# Designing a helical minibinder against a DUF4365 domain

A binding surface that mixes oily and polar side chains poses a double problem: its partner must cover the hydrophobic patches without leaving polar groups buried and unpaired. The target here, a DUF4365 domain-containing protein from the TACK group, presented such a surface, with leucines and prolines lying among serine, asparagine, aspartate and arginine.

Target sequence: MDLKTRYVHSWRRRLGTSRELLVENALRLLGFHVERVGLGVGDNSYIRGWSAREDAFDLKVSRLTGTRIYTVYVEVTGCSLTLEQSRRKLWMLARLNRPAVLVQRSKLDKYERVRPDHPVIIAHVWDPLLRIDWTWIEHIRQNIITELRLAGEPTPYLITPLTIWKPLPRLITEIMSPPLTNLADLIPRPRRR

Starting binder sequence: MDAFERLEDGNLEALWESQEETYLEAFREEFGDDGAAFFRKGEPERRRNWEAWVEVVREARRQ

Predicted complex (target, then binder):
């Protein structure tokens, strides 16, 4: 592995670790119980037991309210652009003229493959802004504008509207009301069409 | 006292300072001194975003 490749690889680990730490610390300060369950980005990819436990997501996050425990898995991602830089780049690459957040398709693929026993959110860090937005992965599935393959990236990105993303503190209340998946089929509803 | 009630302004400022320092170094490593300068120049906007975030937290705490 040449020096340039080692340098780029080291940088990506440092930045990815910074995002995970920010999200983890922010969630703990908001009062959540946070367990690091994935290995994340870092030098410790050798720590075998973490990824073999019970899930493949970065964090397992819980809130105790009364006698109920509400749990979600959290997958952390982000970008090194401001909102304005991201908008300009999307116009250049895809002629998209609306605010958007990019999420690797591999995140959705993992969710669908693992079929986890708790709801999943994506936490997205805007690195230059130190801003943490989040949304339910089910809302990502429902709101894909299009896909975009960036040069040099192994998987395409899902482009989603900024409007489905929320500031992190909104999770305090929303963790108690995750989107329904199969449960909606059990509740009678008026027919549409 | 639960952790949510420990969201004092001092704790939030310490988190802010720690994350600012961490990200500054990451930007310097990725983009050099020009990247670090870009990150530093953005501090007023990041401070405004942080203060807006703190208000969301305070509103959630009142509920």
């Amino acid at each position: 592995m040449d020096l340039k490749t080692r340098y780029v690889h080291s940088w990506r680990r440092r930045l990815g670790t910074s995002r995970e730490l920010l999200v983890e610390n922010a969630l703990r300060l908001l009062g959540f119980h946070v367990e690091r369950v994935g290995l994340g980005v870092g030098d410790n990819s050798y720590i075998r037991g973490w990824s073999a436990r019970e899930d493949a997501f970065d964090l397992k996050v819980s809130r105790l309210t009364g006698t109920r425990i509400y749990t979600v898995y959290v997958e952390v991602t982000g970008c090194s652009l401001t909102l304005e830089q991201s908008r300009r780049k999307l116009w250049m690459l895809a002629r998209l003229n609306r605010p958007a957040v990019l999420v690797q398709r591999s995140k959705l693929d993992k969710y669908e493959r693992v079929r986890p026993d708790h709801p999943v959110i994506i936490a997205h860090v805007w690195d230059p802004l130190l801003r943490i937005d989040w949304t339910w992965i089910e809302h990502i599935r429902q709101n894909i504008i299009t896909e975009l393959r960036l040069a040099g990236e192994p998987t395409p990105y899902l482009i989603t509207p900024l409007t489905i993303w929320k500031p992190l503190p909104r999770l305090i209340t929303e963790i108690m009301s995750p989107p329904l998946t199969n449960l909606a089929d059990l509740i009678p509803r008026p027919r549409r069409r | 006292m639960d952790a949510f009630e420990r969201l004092e302004d001092g704790n939030l400022e310490a988190l802010w300072e720690s994350q600012e320092e961490t990200y500054l170094e990451a930007f310097r490593e990725e983009f050099g001194d020009d990247g670090a300068a870009f990150f530093r120049k953005g501090e007023p906007e990041r401070r405004r975003n942080w203060e807006a975030w703190v208000e969301v937290v305070r509103e959630a705490r009142r509920q």

All structures and binding effects were computed with a model, and none was measured. Each trial mutated the reference, meaning the best design up to that point. Mutations always refer to the 63-residue, three-helix binder.

## Trial 1: L15N, Y23F and V56Y

With L15N, Y23F and V56Y, the binder was predicted to grip the target more loosely than the reference. In helix 2, binder L15 had rested against target N25, A26 and L29, while binder Y23 hydrogen-bonded to target D127. V56, in helix 3, had touched target P169. The variant had no reliable placement, so the mutations' effects could not be separated.

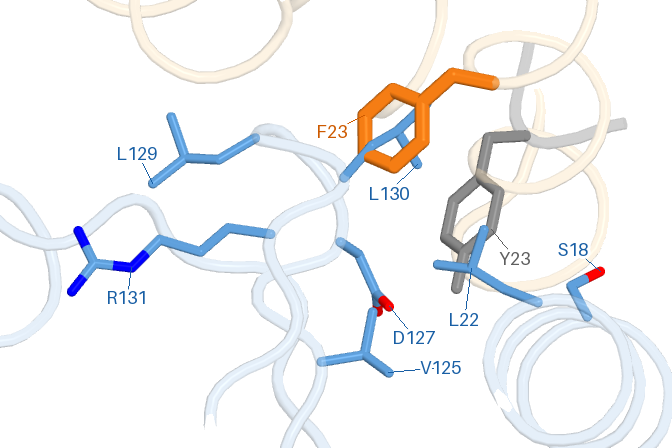
Y23F overlaid on the earlier pose near target S18, L22, D127 and L130, with the old side chain gray, the new one orange and target residues blue. The close-ups each come from a single predicted structure, whose polar contacts are dashed; the description keeps to bonds found in a majority of the models.

## Trial 2: F27Y and F38L

For F27Y with F38L, predicted binding weakened. Both phenylalanines, from helices 2 and 3 respectively, had contacted target P128, and F27 also met target D127. Aromatic rings stack well on proline, so adding a hydroxyl to one and replacing the other may have disturbed the fit, although the variant's pose was too uncertain to tell.

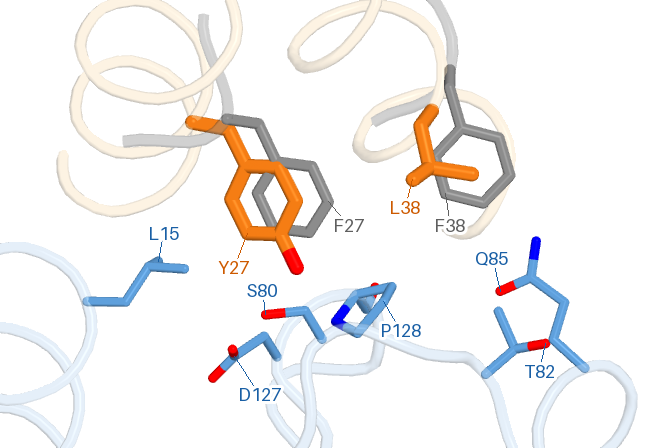
F27Y and F38L near target S80, D127 and P128.

## Trial 3: F39Y and R46L

Under F39Y and R46L, both in helix 3, computed affinity fell. F39 had covered target P128 and L130, and R46 had lain along target L129 and L130 while hydrogen-bonding to the P128 backbone. Leucine's side chain cannot make that bond, but no dependable pose emerged to confirm this explanation.

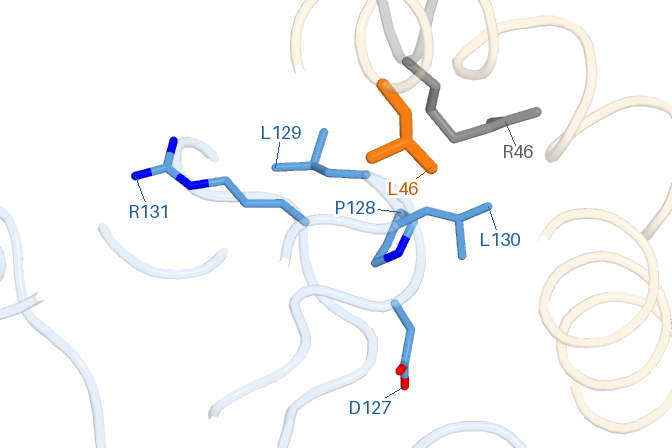
R46L overlaid on the earlier pose beside target P128, L129 and L130.

## Trial 4: Q19H, Y23F and E30K

The Q19H/Y23F/E30K variant's predicted affinity increased greatly, and all three helix 2 mutations were carried forward. Binder H19 kept the glutamine's contact with target L22 and added a hydrogen bond to target N25. F23 gave up the bond to target D127 but retained its contacts with target L15, S18, L22 and L130 and reached target R19 and V125. Binder K30 touched target W11, as the glutamate had.

A plain ring plausibly suited this largely hydrophobic pocket. Yet Y23F had also appeared in the weaker variant of trial 1, so the credit belonged to the combination.

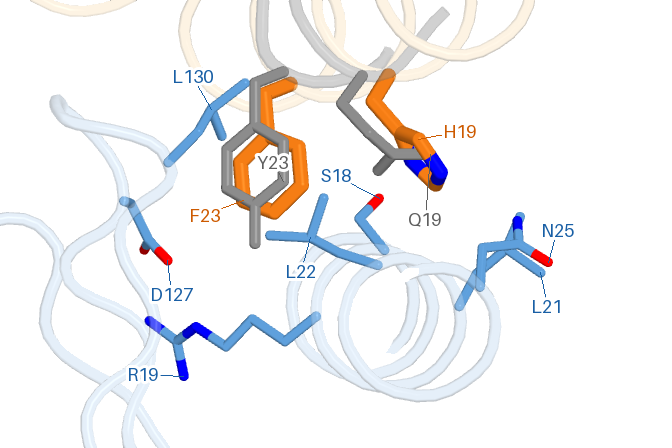
Y23F and Q19H among target S18, L22, N25, D127 and L130.

## Trial 5: E20K, F38L and E45K

Once E20K, F38L and E45K were made, the modelled grip became far looser. The lysines, in helices 2 and 3, preserved the glutamates' contacts with target L130 and L129, respectively. Binder L38, however, left target P128 and only grazed Q85, and binder R46 also lost its packing against P128. Uncovering that proline may have been costly, as may the two charge reversals near an arginine-rich target.

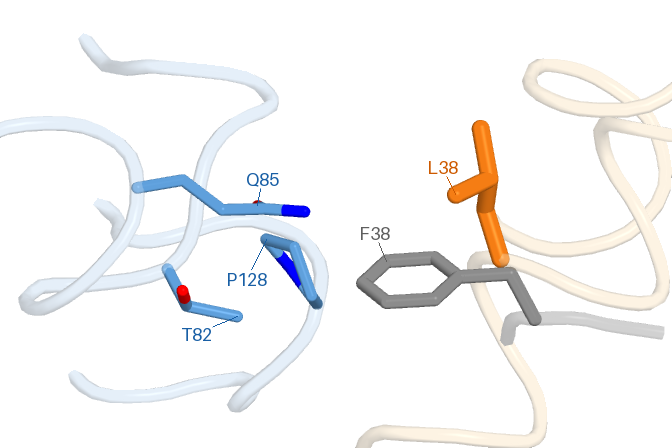
F38L near target T82, Q85 and P128.

## Trial 6: E25D, E45T and W53F

For E25D, E45T and W53F, predicted binding was much weakened. Binder E25, in helix 2, had only brushed target R14. In helix 3, E45 had met target L129, and W53 had met target A26 and P169. Each replacement was smaller, but without a trustworthy pose the cause remained unclear.

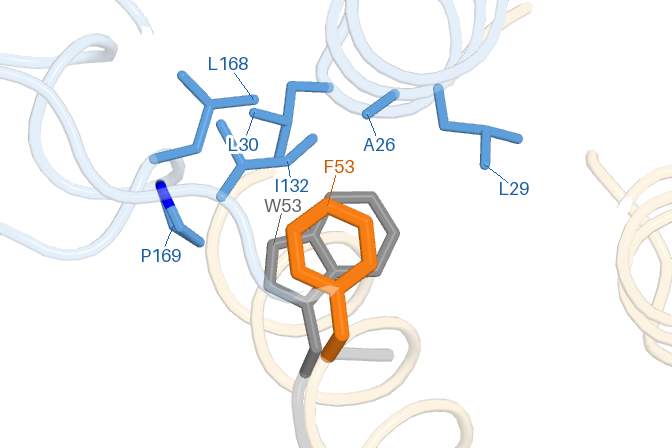
W53F overlaid on the earlier pose near target A26, L30 and P169.

## Trial 7: L7F, L15R and R61M

Under L7F, L15R and R61M, computed affinity dropped sharply. Binder L7, in helix 1, and binder L15 had both contacted target L29, whereas R61, in helix 3, had no lasting contact. No clear pose was found. As in trial 1, a polar residue had replaced binder L15, suggesting that this position favored a nonpolar side chain.

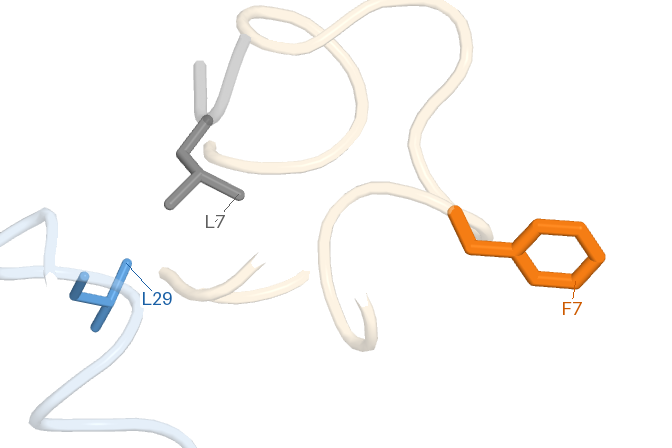
L7F overlaid on the earlier pose beside target L29.

## Trial 8: F27N and E29K

The F27N/E29K variant's predicted affinity decreased greatly. Binder F27 had fitted against target S80, D127 and P128, but the small, polar asparagine made only glancing contacts, and binder F38 lost P128 too. Also in helix 2, the lysine abolished E29's salt bridge to target R14. Lost packing and repulsion between like charges could both have contributed.

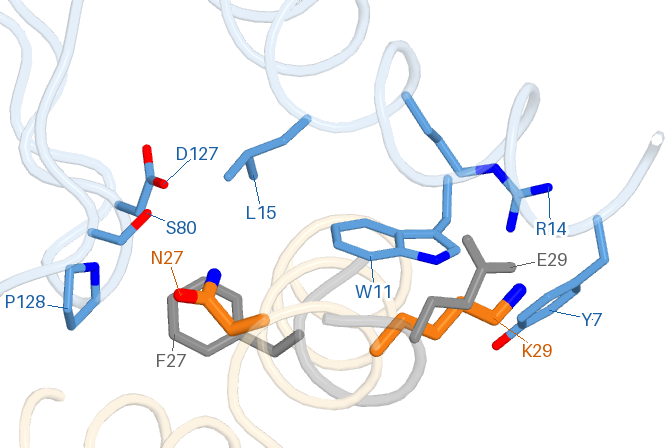
F27N and E29K near target W11, R14, D127 and P128.

## Trial 9: F23T and F39L

With F23T and F39L, the binder was expected to hold the target far more loosely. Threonine kept only target D127 from the broad pocket that F23 had filled, and binder L39 retained target P128 but lost L130. The binder shifted, and its H19 hydrogen bond moved from target N25 to S18. The rings had probably helped hold it in register.

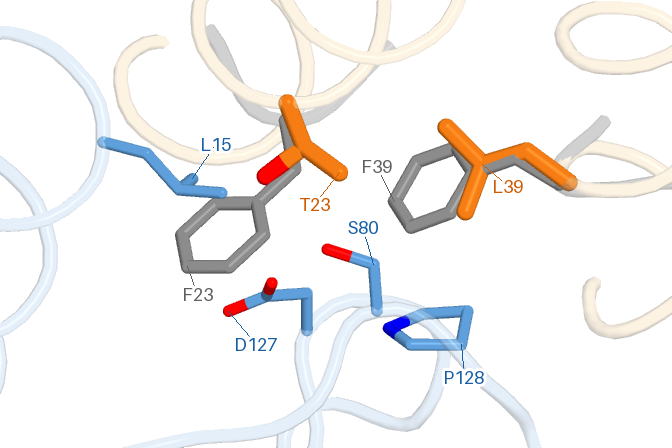
F23T and F39L near target L15, D127 and P128, with the old binder overlaid on the new pose.

## Trial 10: T22S and G42N

For T22S with G42N, predicted binding improved, and both mutations joined the reference. In helix 2, serine formed a hydrogen bond to target S18, which threonine had simply touched. In helix 3, asparagine reached target P128 and L129, where glycine had made no stable contact. Either the polar pairing or the added coverage could have explained the gain.

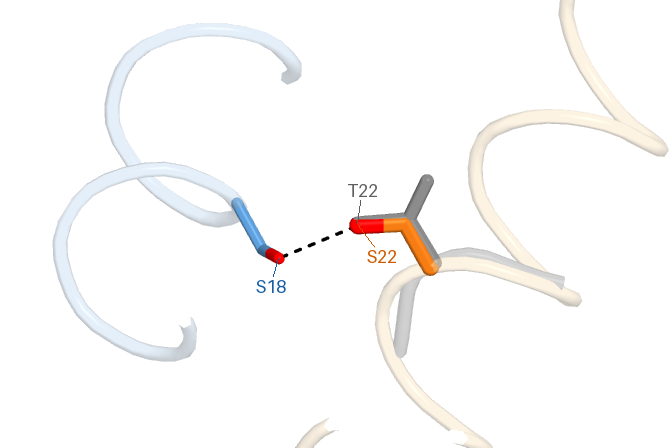
T22S beside target S18.

## Trial 11: L12I and R46L

Under L12I and R46L, computed affinity declined. In helix 2, isoleucine scarcely reached target L29, which the leucine had contacted. Binder L46 still lay against target L129 and L130 but lost both the packing and the backbone hydrogen bond at P128. Together with trial 3, this suggested that arginine's polar tip mattered alongside its hydrocarbon stem.

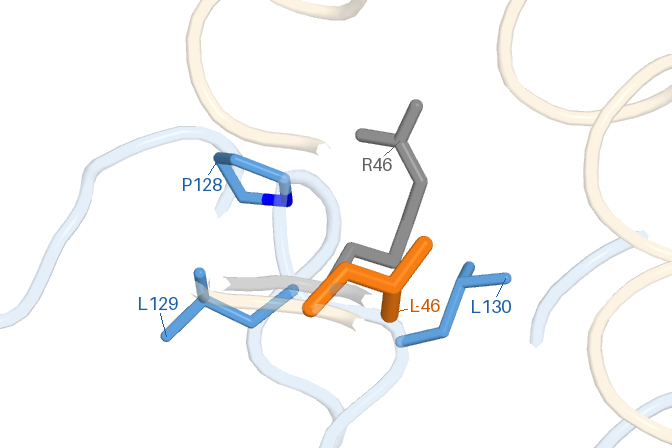
R46L beside target P128, L129 and L130.

## Trial 12: F23L and E29I

The F23L/E29I variant's predicted affinity fell steeply. Binder L23 retained only target S18 and L130, losing R19, L22, V125 and D127. Binder I29 touched target Y7 and W11 but could not form the salt bridge to R14. As with threonine, a smaller residue at position 23 appeared to leave the pocket underfilled, even though this one was hydrophobic.

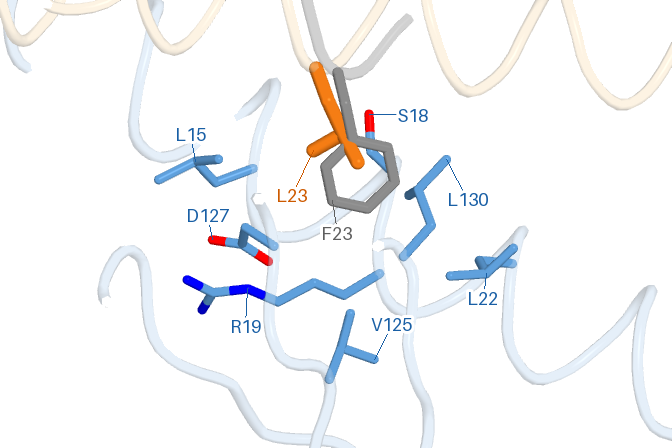
F23L among target S18, L22, V125, D127 and L130.

## Trial 13: E29Y and F31Q

Once E29Y and F31Q were made, the modelled grip was about as tight as before, and the reference stood. Tyrosine lay against target W11 and R14 without a salt bridge, while Q31, in helix 2, lost phenylalanine's contact with target S80. The salt bridge thus looked replaceable, pointing to the accompanying mutations as likely contributors in trials 8 and 12.

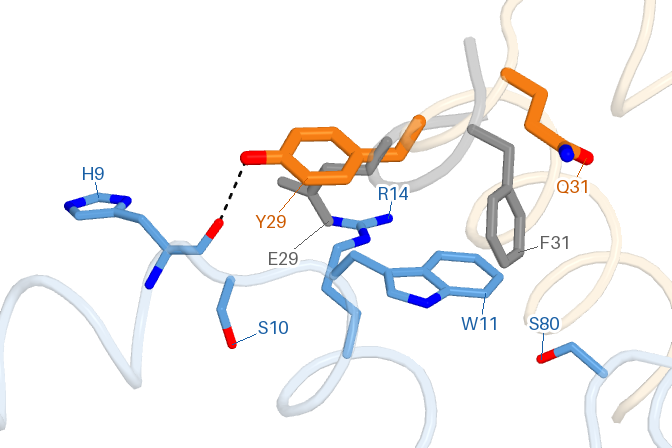
E29Y and F31Q near target W11, R14 and S80.

## Trial 14: L7M and V57T

For L7M with V57T, predicted binding was essentially unchanged, and neither was kept. Methionine lost the leucine's contact with target L29. In helix 3, threonine settled against target L30 and P169, where valine had only skimmed L30. These changes may have been minor or may have offset each other.

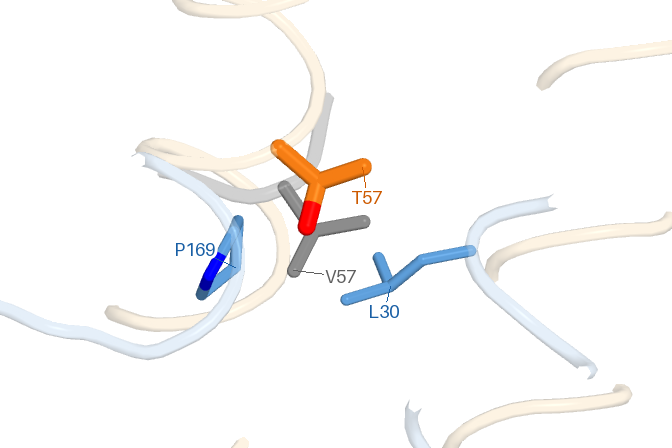
V57T near target L30 and P169, with the old binder overlaid on the new pose.

## Trial 15: F31D and A60L

Under F31D and A60L, computed affinity rose, and both were carried forward. Aspartate gave up the contact with target S80, as glutamine had. Late in helix 3, leucine reached target P169, where alanine had no consistent contact, and neighboring binder E59 gained a salt bridge to target R170. The longer nonpolar side chain plausibly extended the interface, although it was not tested alone.

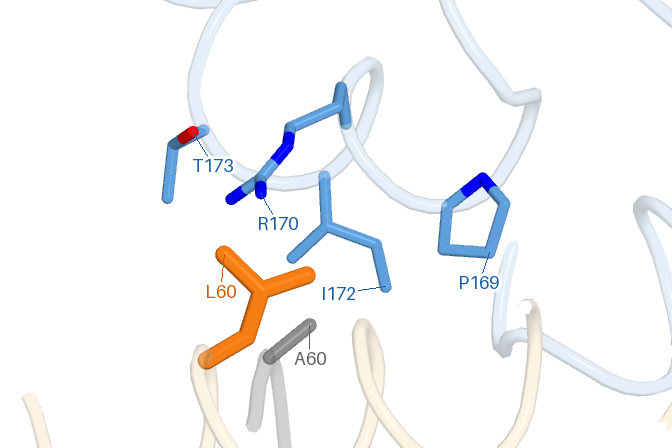
A60L near target P169, R170 and I172, with the old binder overlaid on the new pose.

## Trial 16: F27I and K30Q

The F27I/K30Q variant's predicted affinity was roughly maintained, so the reference stayed. Isoleucine lost target S80 and P128 and only brushed L15 and D127, while glutamine lost target W11. New contacts, from binder F39 to target D127 and binder L60 to target L30, may have compensated. Position 27 evidently could do without a ring in this setting.

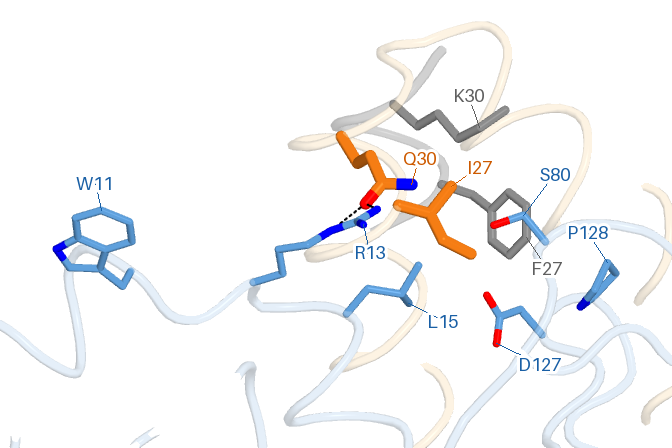
F27I and K30Q near target W11, L15, S80, D127 and P128.

## Trial 17: A26G, E29A and W53L

With A26G, E29A and W53L, the binder was predicted to grip more tightly, and this variant became the reference. In helix 2, glycine loosened alanine's contacts with target R14 and L15. Binder A29 kept target W11 but lost a hydrogen bond to S10 and the R14 salt bridge. Binder L53 retained target A26 and L30 while releasing I132, L168 and P169.

These losses did not explain the improvement. The smaller side chains may have let the binder reseat, since its N49 gained a hydrogen bond to the target L129 backbone and its K30 reached target S80.

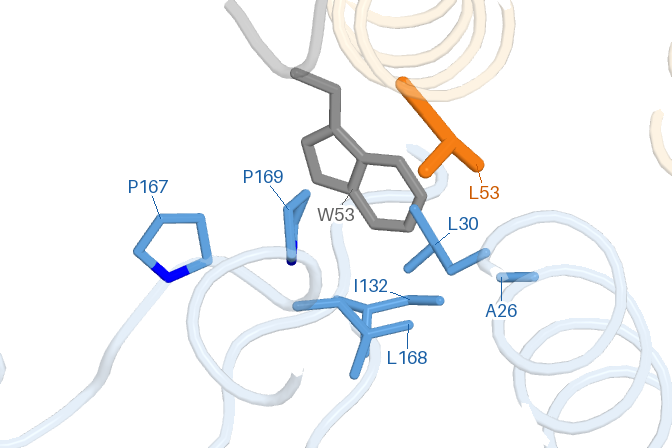
W53L near target A26, L30, I132 and P169.

## The final design

The best design came from trial 17 and carried Q19H, T22S, Y23F, A26G, E29A, E30K, F31D, G42N, W53L and A60L. It was predicted to bind far better than the starting design, through a confidently modelled interface formed by helices 2 and 3.

Final binder sequence: MDAFERLEDGNLEALWESHEESFLEGFRAKDGDDGAAFFRKNEPERRRNWEALVEVVRELRRQ

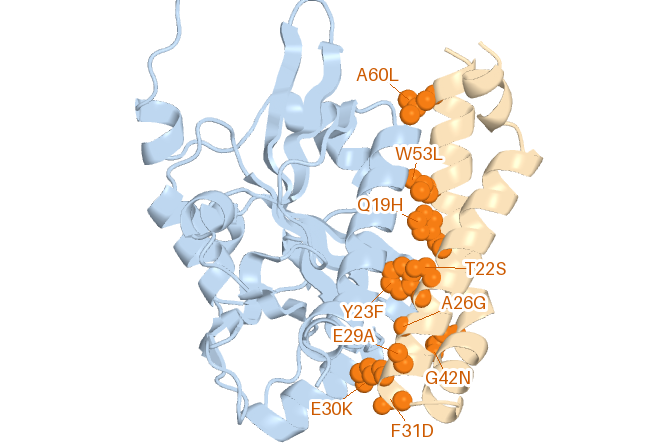
The whole final complex, with the target pale blue, the binder pale orange and side chains that differ from the start shown as orange spheres.

## What the target favors

The predictions favored phenylalanine at binder position 23, filling the pocket around target L22, V125 and L130, and phenylalanines at 38 and 39 against target P128. Position 27 appeared to suit a hydrophobic side chain, with isoleucine tolerated. Leucines at binder positions 12, 15, 53 and 60 covered the patch around target L29 and L30.

Around this core, the favored designs placed specific hydrogen bonds: binder H19 to target N25, binder S22 to target S18, and binder R46 and N49 to the backbone of target P128 and L129. Positions 29 and 31 were more permissive, and the salt bridge to target R14 proved dispensable in the models.

The predictions argued against shrinking binder residues 23, 38 or 39, making 15 or 27 polar, and replacing R46 with leucine. Replacements of binder E45 also appeared only in weaker variants. Because every trial combined mutations, these preferences remained inferences about each position.